# Engineering a nanobody against a phage XkdN-like protein

The starting design is a 121-residue nanobody that sits across several helices and a loop of a phage XkdN-like protein from Bacillota, using its CDR3 and one face of its framework. All structures and effects on binding here are a computer model's estimates, not measurements.

Target sequence: MAKQATLADIIAKRKQGKMDKLQVKSYYSETLDMGIEIRKIPLGQYMDIVENLEEENSINGMNKLIYECCPLFREDAKEAMEVYEVAEPTDLPSAVLEDQLNEMKDIVEIINSFYGIDKIDSEIKN

Starting nanobody: QVQLQESGGGLVQPGGSLRLSCAASGRTLGILLMSWFRQAPGKEREFVAVAYRDGGETFYADSVQGRFTVSRDDAKNTVYLQMNSLKPEDTAVYYCAILVLIGPWLPKAYWGQGTQVTVSA

Backbone model:
């Protein structure tokens, strides 16, 4: 599926019978003073990510969801891993967001909203 | 812990119909969505249909739109997939999957073991 974001996603979904349209939302991070793009991933991929989540490993679960749904953390991940001194690319979101759990939770709630889960207004959250 | 059990698969001729069921048991504290996926041999698992809680929206893959109907009985924590006008291309193992929240913001998914559907002339 490594194609241009919109066209490649559309082609892959048609070839695989997937129906979800590509969806994008944005979260303003006070920590970073910038907007973070949040993209919907296919439902099956989302469910695979959250299959093994437990309350005691919730930070790891948030990290993985944010990493997969937010291109900011995936772009130049190898370079970022060196700068932020993390062993796994999926540790980048918490490191980059300076362990701000409120922002991580806000981003995850936006991610969850793509799948019909009740949500808090995702446009601005402080 | 939640367990999922699919049933209703089998062998059917093209143009025929089958109804799949998937019952969730165990601690099912508010199932947000129930869905069906399928996987043919040698192919990637693909989305088929999803039903959101209590009269919520349903969505379908293009390849099954108009032929398949997903529904749920929340009193029984069960999702159904009515499959009409079946084609050989619908041959696959069908899996149900559900999504719950295990914390205020933490989702968790469960997958069933699968049931075989074979459409053969």
């Amino acid at each position: 599926m490594a194609k241009q974001a919109t066209l490649a996603d559309i082609i892959a979904k048609r070839k695989q019978g997937k129906m979800d349209k590509l969806q994008v939302k944005s979260y303003y991070s006070e920590t970073l003073d910038m907007g973070i793009e949040i993209r919907k991933i296919p439902l099956g991929q989302y469910m695979d990510i959250v299959e093994n989540l437990e309350e005691e490993n919730s930070i790891n679960g948030m990290n993985k969801l944010i990493y997969e749904c937010c291109p900011l953390f995936r772009e130049d991940a190898k370079e970022a891993m060196e700068v932020y001194e993390v062993a796994e690319p999926t540790d980048l979101p918490s490191a980059v967001l300076e362990d701000q759990l409120n922002e991580m939770k806000d981003i995850v709630e936006i991610i969850n909203s793509f799948y019909g889960i009740d949500k808090i207004d995702s446009e601005i959250k402080n | 812990q939640v367990q999922l059990q699919e049933s209703g698969g089998g062998l059917v001729q093209p143009g025929g119909s089958l109804r799949l069921s998937c019952a969730a048991s165990g601690r099912t504290l508010g199932i947000l969505l129930m869905s069906w996926f399928r996987q043919a041999p040698g192919k990637e698992r693909e989305f088929v249909a999803v039903a959101y809680r209590d009269g919520g929206e349903t969505f379908y893959a293009d390849s099954v739109q108009g032929r398949f109907t997903v529904s749920r009985d929340d009193a029984k924590n069960t999702v159904y997939l009515q499959m009409n006008s079946l084609k050989p291309e619908d041959t696959a193992v069908y899996y149900c999957a559900i999504l719950v929240l295990i914390g205020p913001w933490l989702p968790k998914a469960y997958w069933g073991q699968g049931t075989q559907v074979t459409v053969s002339a």

Residues are numbered sequentially along each chain, not by an antibody scheme. The binder's F37, F47, V50, A97 and W111 cover a hydrophobic patch around target L43 and M47, while its R45 forms a salt bridge with target D48. Binder L32, L99 and L101 gather around target I117. Further along CDR3, W105 meets target M62 and K105, and I102, L106, K108 and A109 follow the target from V50 to S58.

Each mutant carries swaps in the binder and is compared with the incumbent, the best design so far, on which it is built.

## Mutant 1

L33F + S35N + I98V + W105K is predicted to impair binding severely. No reliable pose emerges. The first three positions only graze the target, whereas W105 rests against target M62 and K105. Replacing that ring with lysine may set like charges together, though the four swaps cannot be judged separately.

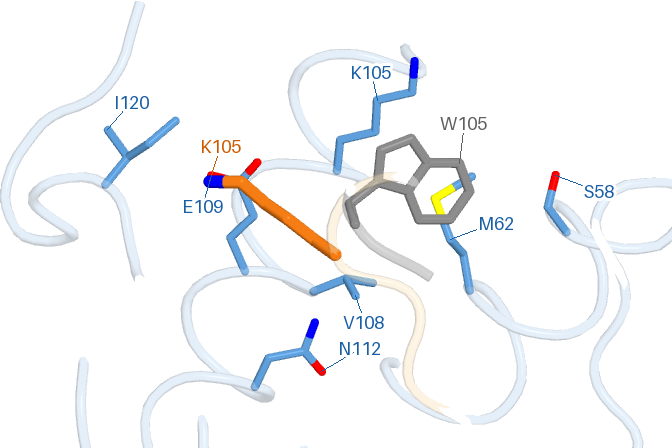
W105K laid onto the earlier design's pose near target M62, K105 and N112, with the old side chain gray, the new one orange and target residues blue. Only one of the repeated predictions is pictured each time, with dashes for its possible hydrogen bonds; the text follows the consensus of the predictions, so the two can differ.

## Mutant 2

S35Y + I102V + L106D underperforms in silico. Y35 gains contact with target L43, but V102 leaves target E54, and D106 gives up leucine's contacts with target L53, E55 and S58. Aspartate is plausibly unwelcome beside this acidic loop. The pose also shifts, and binder L32, V50 and Y52 lose their partners.

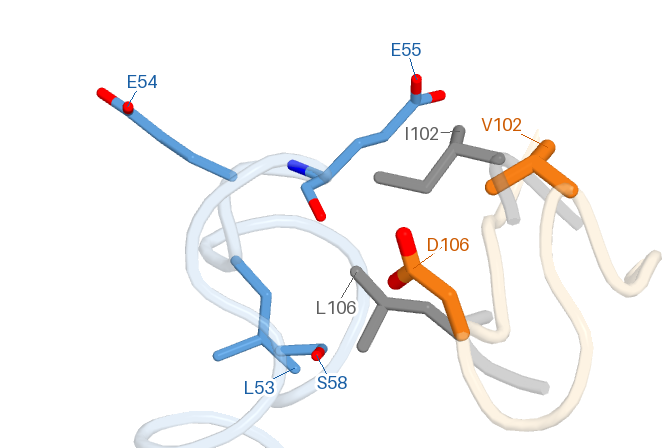
L106D and I102V with target L53, E54, E55 and S58.

## Mutant 3

With S35P + A97V + L106A + A109P, the design underperforms badly in silico. Its placement is uncertain. A109 normally makes a backbone hydrogen bond with target V50, which proline, rigid and lacking an amide hydrogen, could disrupt. Alanine at 106 also removes most of a contacting side chain.

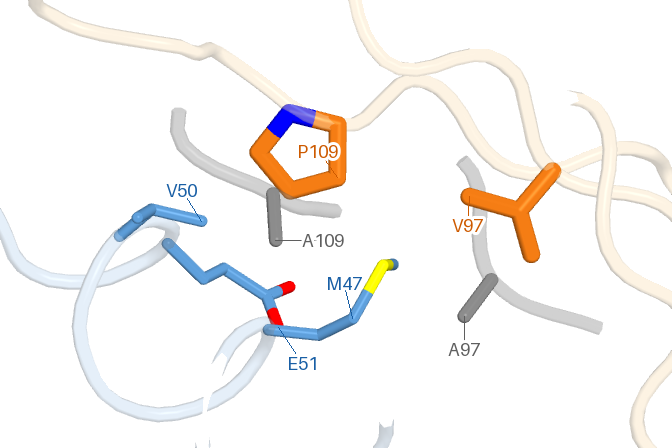
A109P and A97V with target M47, V50 and E51.

## Mutant 4

L33F + V50H + L99G + L101M is predicted to impair binding greatly. The model cannot settle on a complex. Glycine removes the leucine that touches target Y46 and I117, and histidine puts a polar ring beside target L43. Either could weaken the hydrophobic interface.

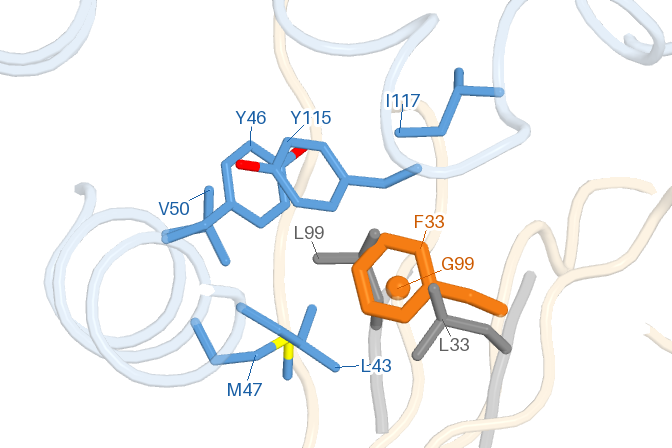
L33F and L99G with target L43, Y46, M47 and I117.

## Mutant 5

The single swap A97T underperforms in silico. Threonine still touches target M47, but binder F37 loses that contact, while L99 gains it and A109 reaches target E51. A larger, branched, polar side chain seems to disturb the fit around the methionine.

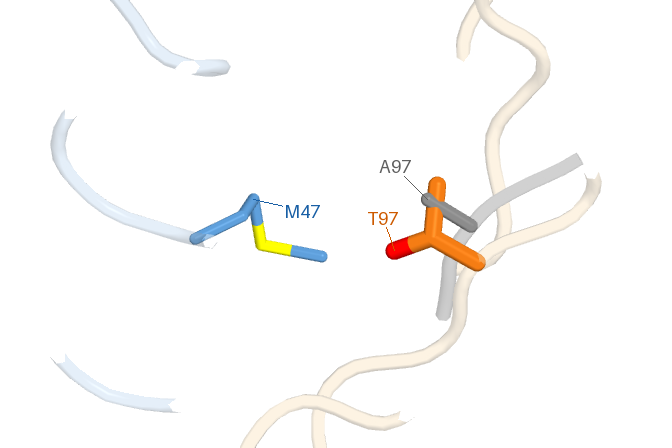
A97T beside target M47.

## Mutant 6

For L101W + I102Y + A109Y, the prediction is sharply impaired binding. No trustworthy pose is found. Three aliphatic residues become bulky aromatics, and crowding seems especially likely at 109, where alanine lies close against target M47 and V50.

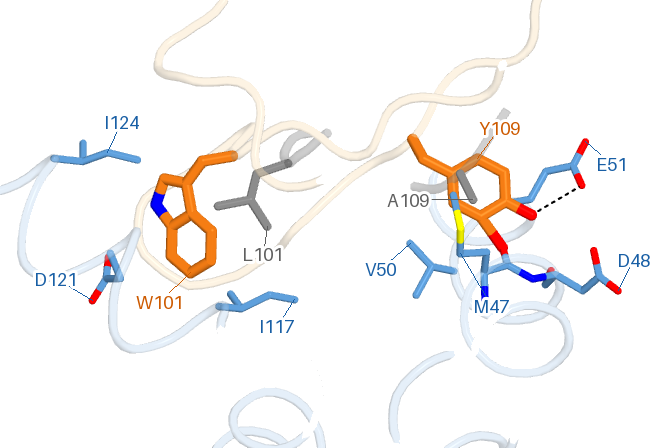
A109Y and L101W with target M47, V50, E51 and I117.

## Mutant 7

L99I + L101V + P107L underperforms by a wide margin in silico. I99 trades target I117 for M47, and V101 moves from target I117 to I120 and I124. L107 picks up target I117 but loses proline's contacts with target Y46 and V50. Swaps that preserve hydrophobicity can still rearrange an interface.

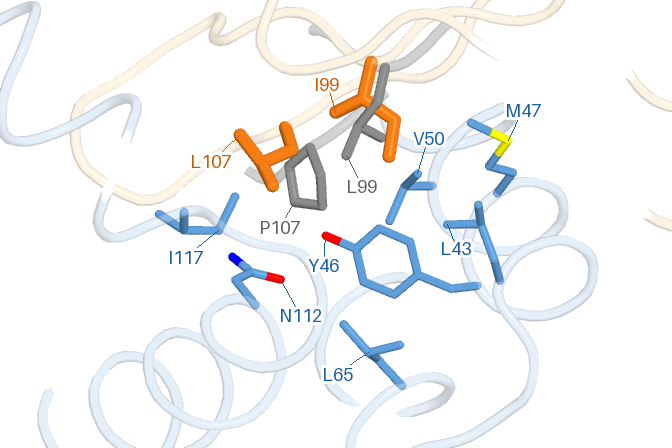
P107L and L99I with target Y46, M47, V50, N112 and I117.

## Mutant 8

L32I + R53K + W105Y + P107Y is predicted to improve binding, and becomes the incumbent. Y107 lies against target N112 and I117 and hydrogen-bonds to the I117 backbone, which proline's side chain cannot do. Y105 keeps the backbone hydrogen bond to target N112 while exchanging target M62 for E109. I32 adds target I120, and K53 brushes target I124. The new hydrogen bond is an attractive explanation, but this mutant does not isolate it.

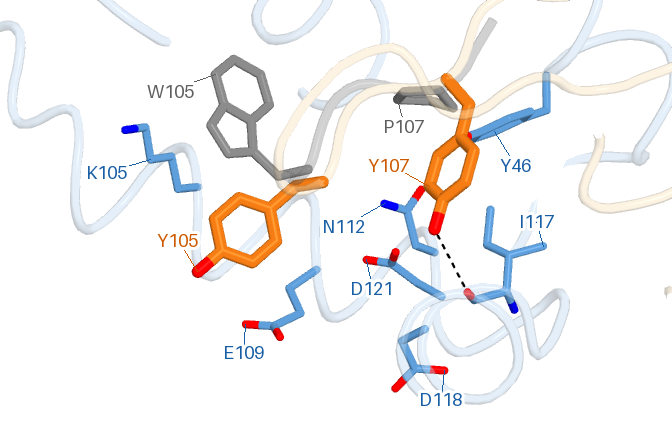
P107Y and W105Y with target K105, E109, N112 and I117.

## Mutant 9

I32Q + G103Y + Y105K + K108I is predicted to impair binding drastically. The pose becomes too uncertain to interpret. Glutamine replaces a hydrophobic partner of target I117 and I120, and isoleucine cannot keep the salt bridge from 108 to target E54. As in mutant 1, lysine at 105 may be repelled by the target's own K105.

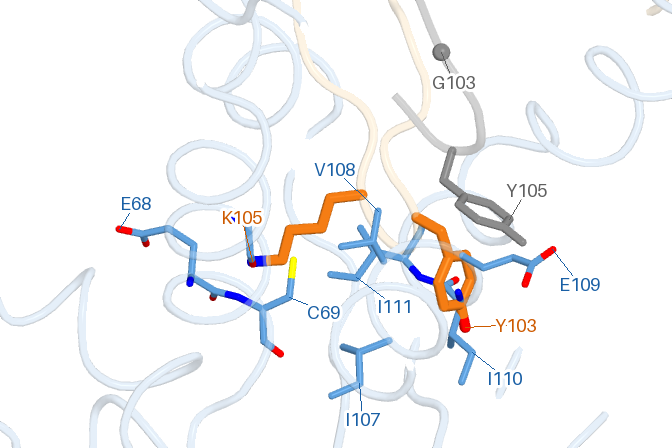
Y105K and G103Y laid onto the earlier design's pose, with target L65, E68, V108 and E109.

## Mutant 10

K108R alone outperforms the incumbent in silico and is carried forward. Arginine keeps the salt bridge to target E54 but drops lysine's hydrogen bond to the target E51 backbone. Binder Y105 also loses target E109, and L106 loses target L53. A positive charge suits this acidic loop, but the contacts do not explain arginine's advantage.

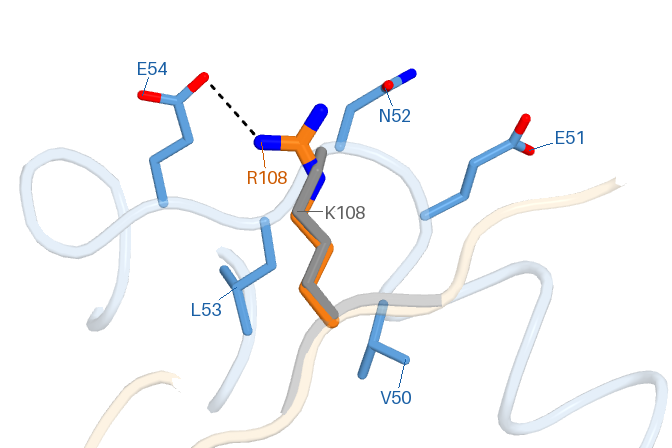
K108R with target E51, N52, L53 and E54.

## Mutant 11

I32L + S35T + L101Y + Y105L leaves predicted binding essentially unchanged, so the incumbent stays. Y101 reaches target I124 and K125, where leucine now has no lasting contact. L105 touches target K105 and E109 but loses tyrosine's hydrogen bonds, while positions 32 and 35 change little. Gains and losses may cancel, and in this combination a ring at 105 appears dispensable.

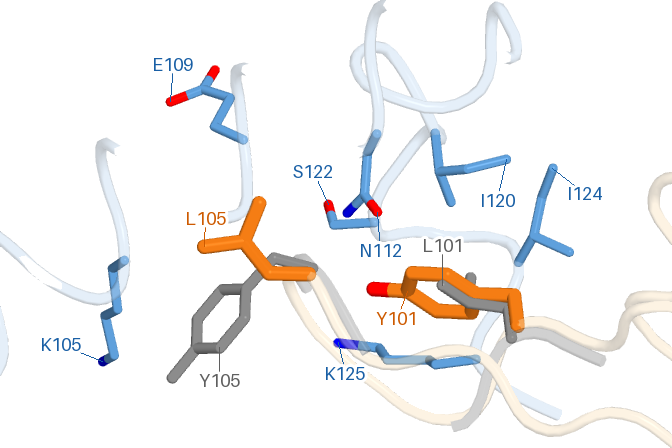
Y105L and L101Y with target K105, E109, I124 and K125.

## Mutant 12

L101R + G103S + P104S is predicted to improve binding, and all three swaps are kept. R101 turns an idle position into a salt bridge with target D121. S103 only skims target E55, and S104 makes no lasting contact. Binder L99, I102 and Y105 gain target I117, E55 and E109 respectively, although R108 loses its salt bridge. The new charge pair may be responsible, but the serines could also reshape the loop.

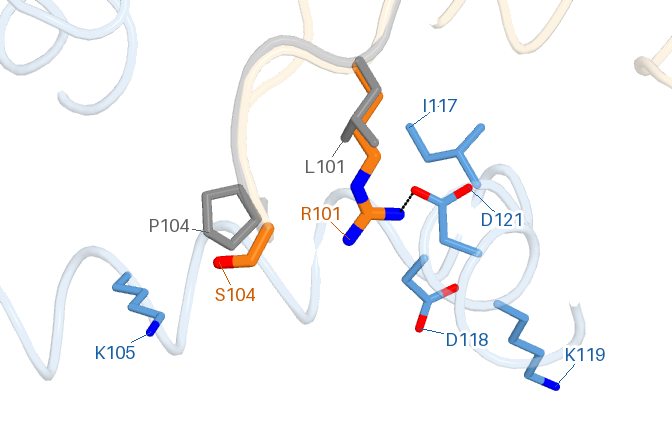
L101R and P104S with target K105, I117, D118 and D121.

## Mutant 13

On its own, Y107L underperforms in silico. Leucine touches target Y46 and I117 but loses target N112 and the hydrogen bond to the I117 backbone. Binder I32, L99 and I102 also shed contacts. This swap isolates the value of tyrosine over leucine, though it cannot separate the ring's contribution from the hydroxyl's.

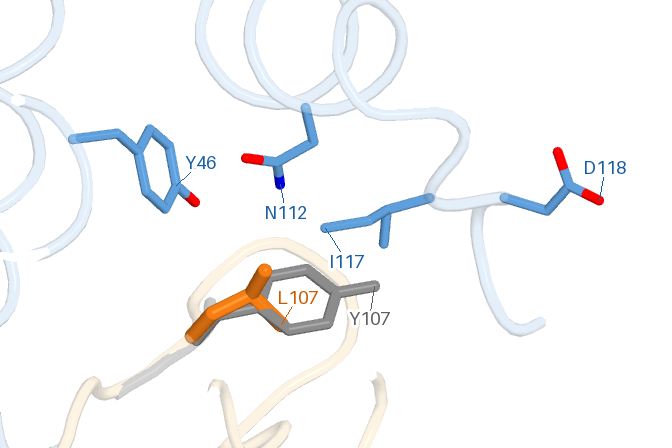
Y107L with target Y46, N112, I117 and D118.

## Mutant 14

A steep impairment of binding is predicted for L33W + L99N + R101I + Y107F. The model offers no dependable arrangement. The swaps remove the charge facing target D121 and the hydroxyl at 107, and put a polar amide among target Y46, M47 and I117. The loss therefore cannot be assigned to the hydroxyl alone.

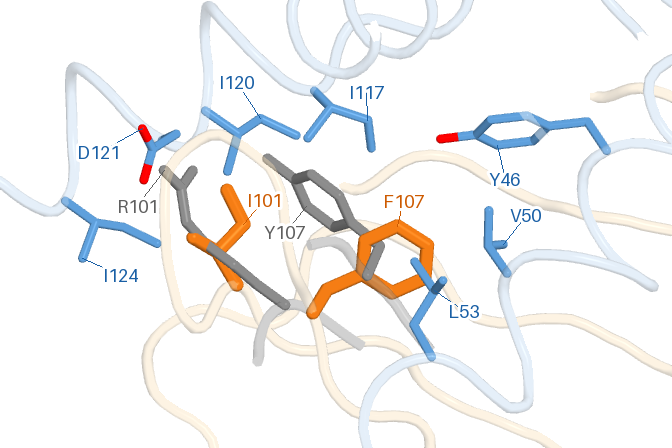
Y107F and R101I with target Y46, I117, I120 and D121.

## Mutant 15

L99E, with no other swap, is predicted to impair binding severely. Leucine bridges target Y46, M47 and I117, whereas glutamate keeps only Y46. Placing a carboxylate in this hydrophobic site probably costs favorable contact with water as well as close packing.

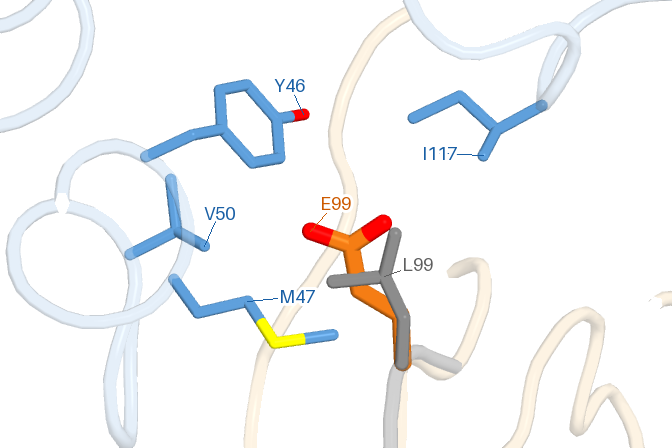
L99E with target Y46, M47, V50 and I117.

## Mutant 16

I98A + I102E + L106V + Y110I underperforms heavily in silico. Positions 98 and 110 have little contact to lose. E102, however, only grazes the target loop that isoleucine covered, perhaps repelled by its glutamates. The shorter V106 keeps target S58 but loses L53 and E55. Binder W111 also loses its hydrogen bond to target D48.

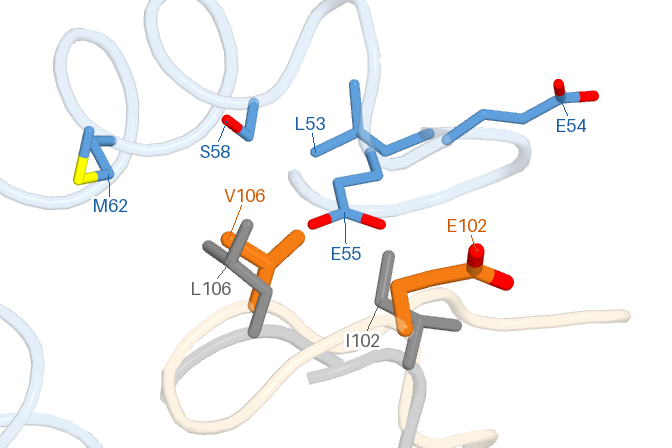
L106V and I102E with target L53, E54, E55 and S58.

## Mutant 17

I32Y + L99I + Y105D + L106I is predicted to impair binding greatly. D105 forms a salt bridge with target K105 but surrenders tyrosine's contacts with target M62, E109 and N112. I106 retains only target S58, Y32 loses target I120, and I99 keeps leucine's partners. One new charge pair apparently cannot offset so much lost contact.

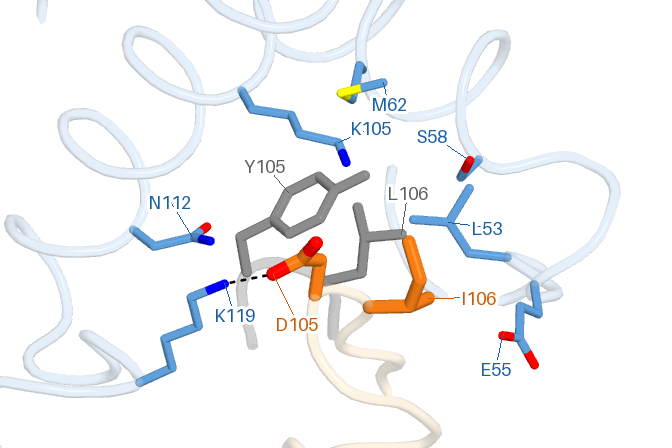
Y105D and L106I with target L53, S58, M62, K105 and N112.

## The final design

The best design is mutant 12, which carries L32I + R53K + L101R + G103S + P104S + W105Y + P107Y + K108R relative to the start. It far outperforms the starting design in silico, and its interface is modelled with confidence.

Final nanobody: QVQLQESGGGLVQPGGSLRLSCAASGRTLGIILMSWFRQAPGKEREFVAVAYKDGGETFYADSVQGRFTVSRDDAKNTVYLQMNSLKPEDTAVYYCAILVRISSYLYRAYWGQGTQVTVSA

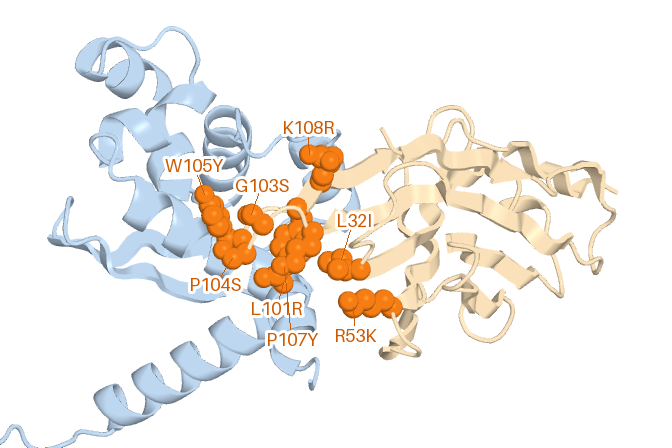
The whole final complex, with the target pale blue, the binder pale orange and side chains that differ from the start as orange spheres.

## What this target wants from a binder

The predictions favor a closely fitted hydrophobic center. Binder F37, F47, A97, A109 and W111 cover the region around target L43, M47 and V50, while L99 links it to target I117, assisted by I32. Single swaps support leucine over glutamate at 99 and alanine over threonine at 97. Combined swaps also argue for keeping A109, which hydrogen-bonds to the target's backbone.

Around that center, the predictions favor tyrosine at 107, which offers both a broad surface and a hydrogen bond to the target I117 backbone. Position 105 appears to suit a large uncharged side chain. Along the target's acidic loop, the preferred residues are I102, L106 and R108, with arginine outperforming lysine in a direct comparison. Salt bridges from binder R45 to target D48 and from R101 to target D121 complete the interface, although R101 is never tested alone.

The modelled results discourage charge at 99 or 105, acids at 102 or 106, and extra bulk at 97 or 109. Even isoleucine in place of L99 or L106 appears only in poorer designs. Most of these cautions come from combined swaps, so they are less certain than the single-swap comparisons.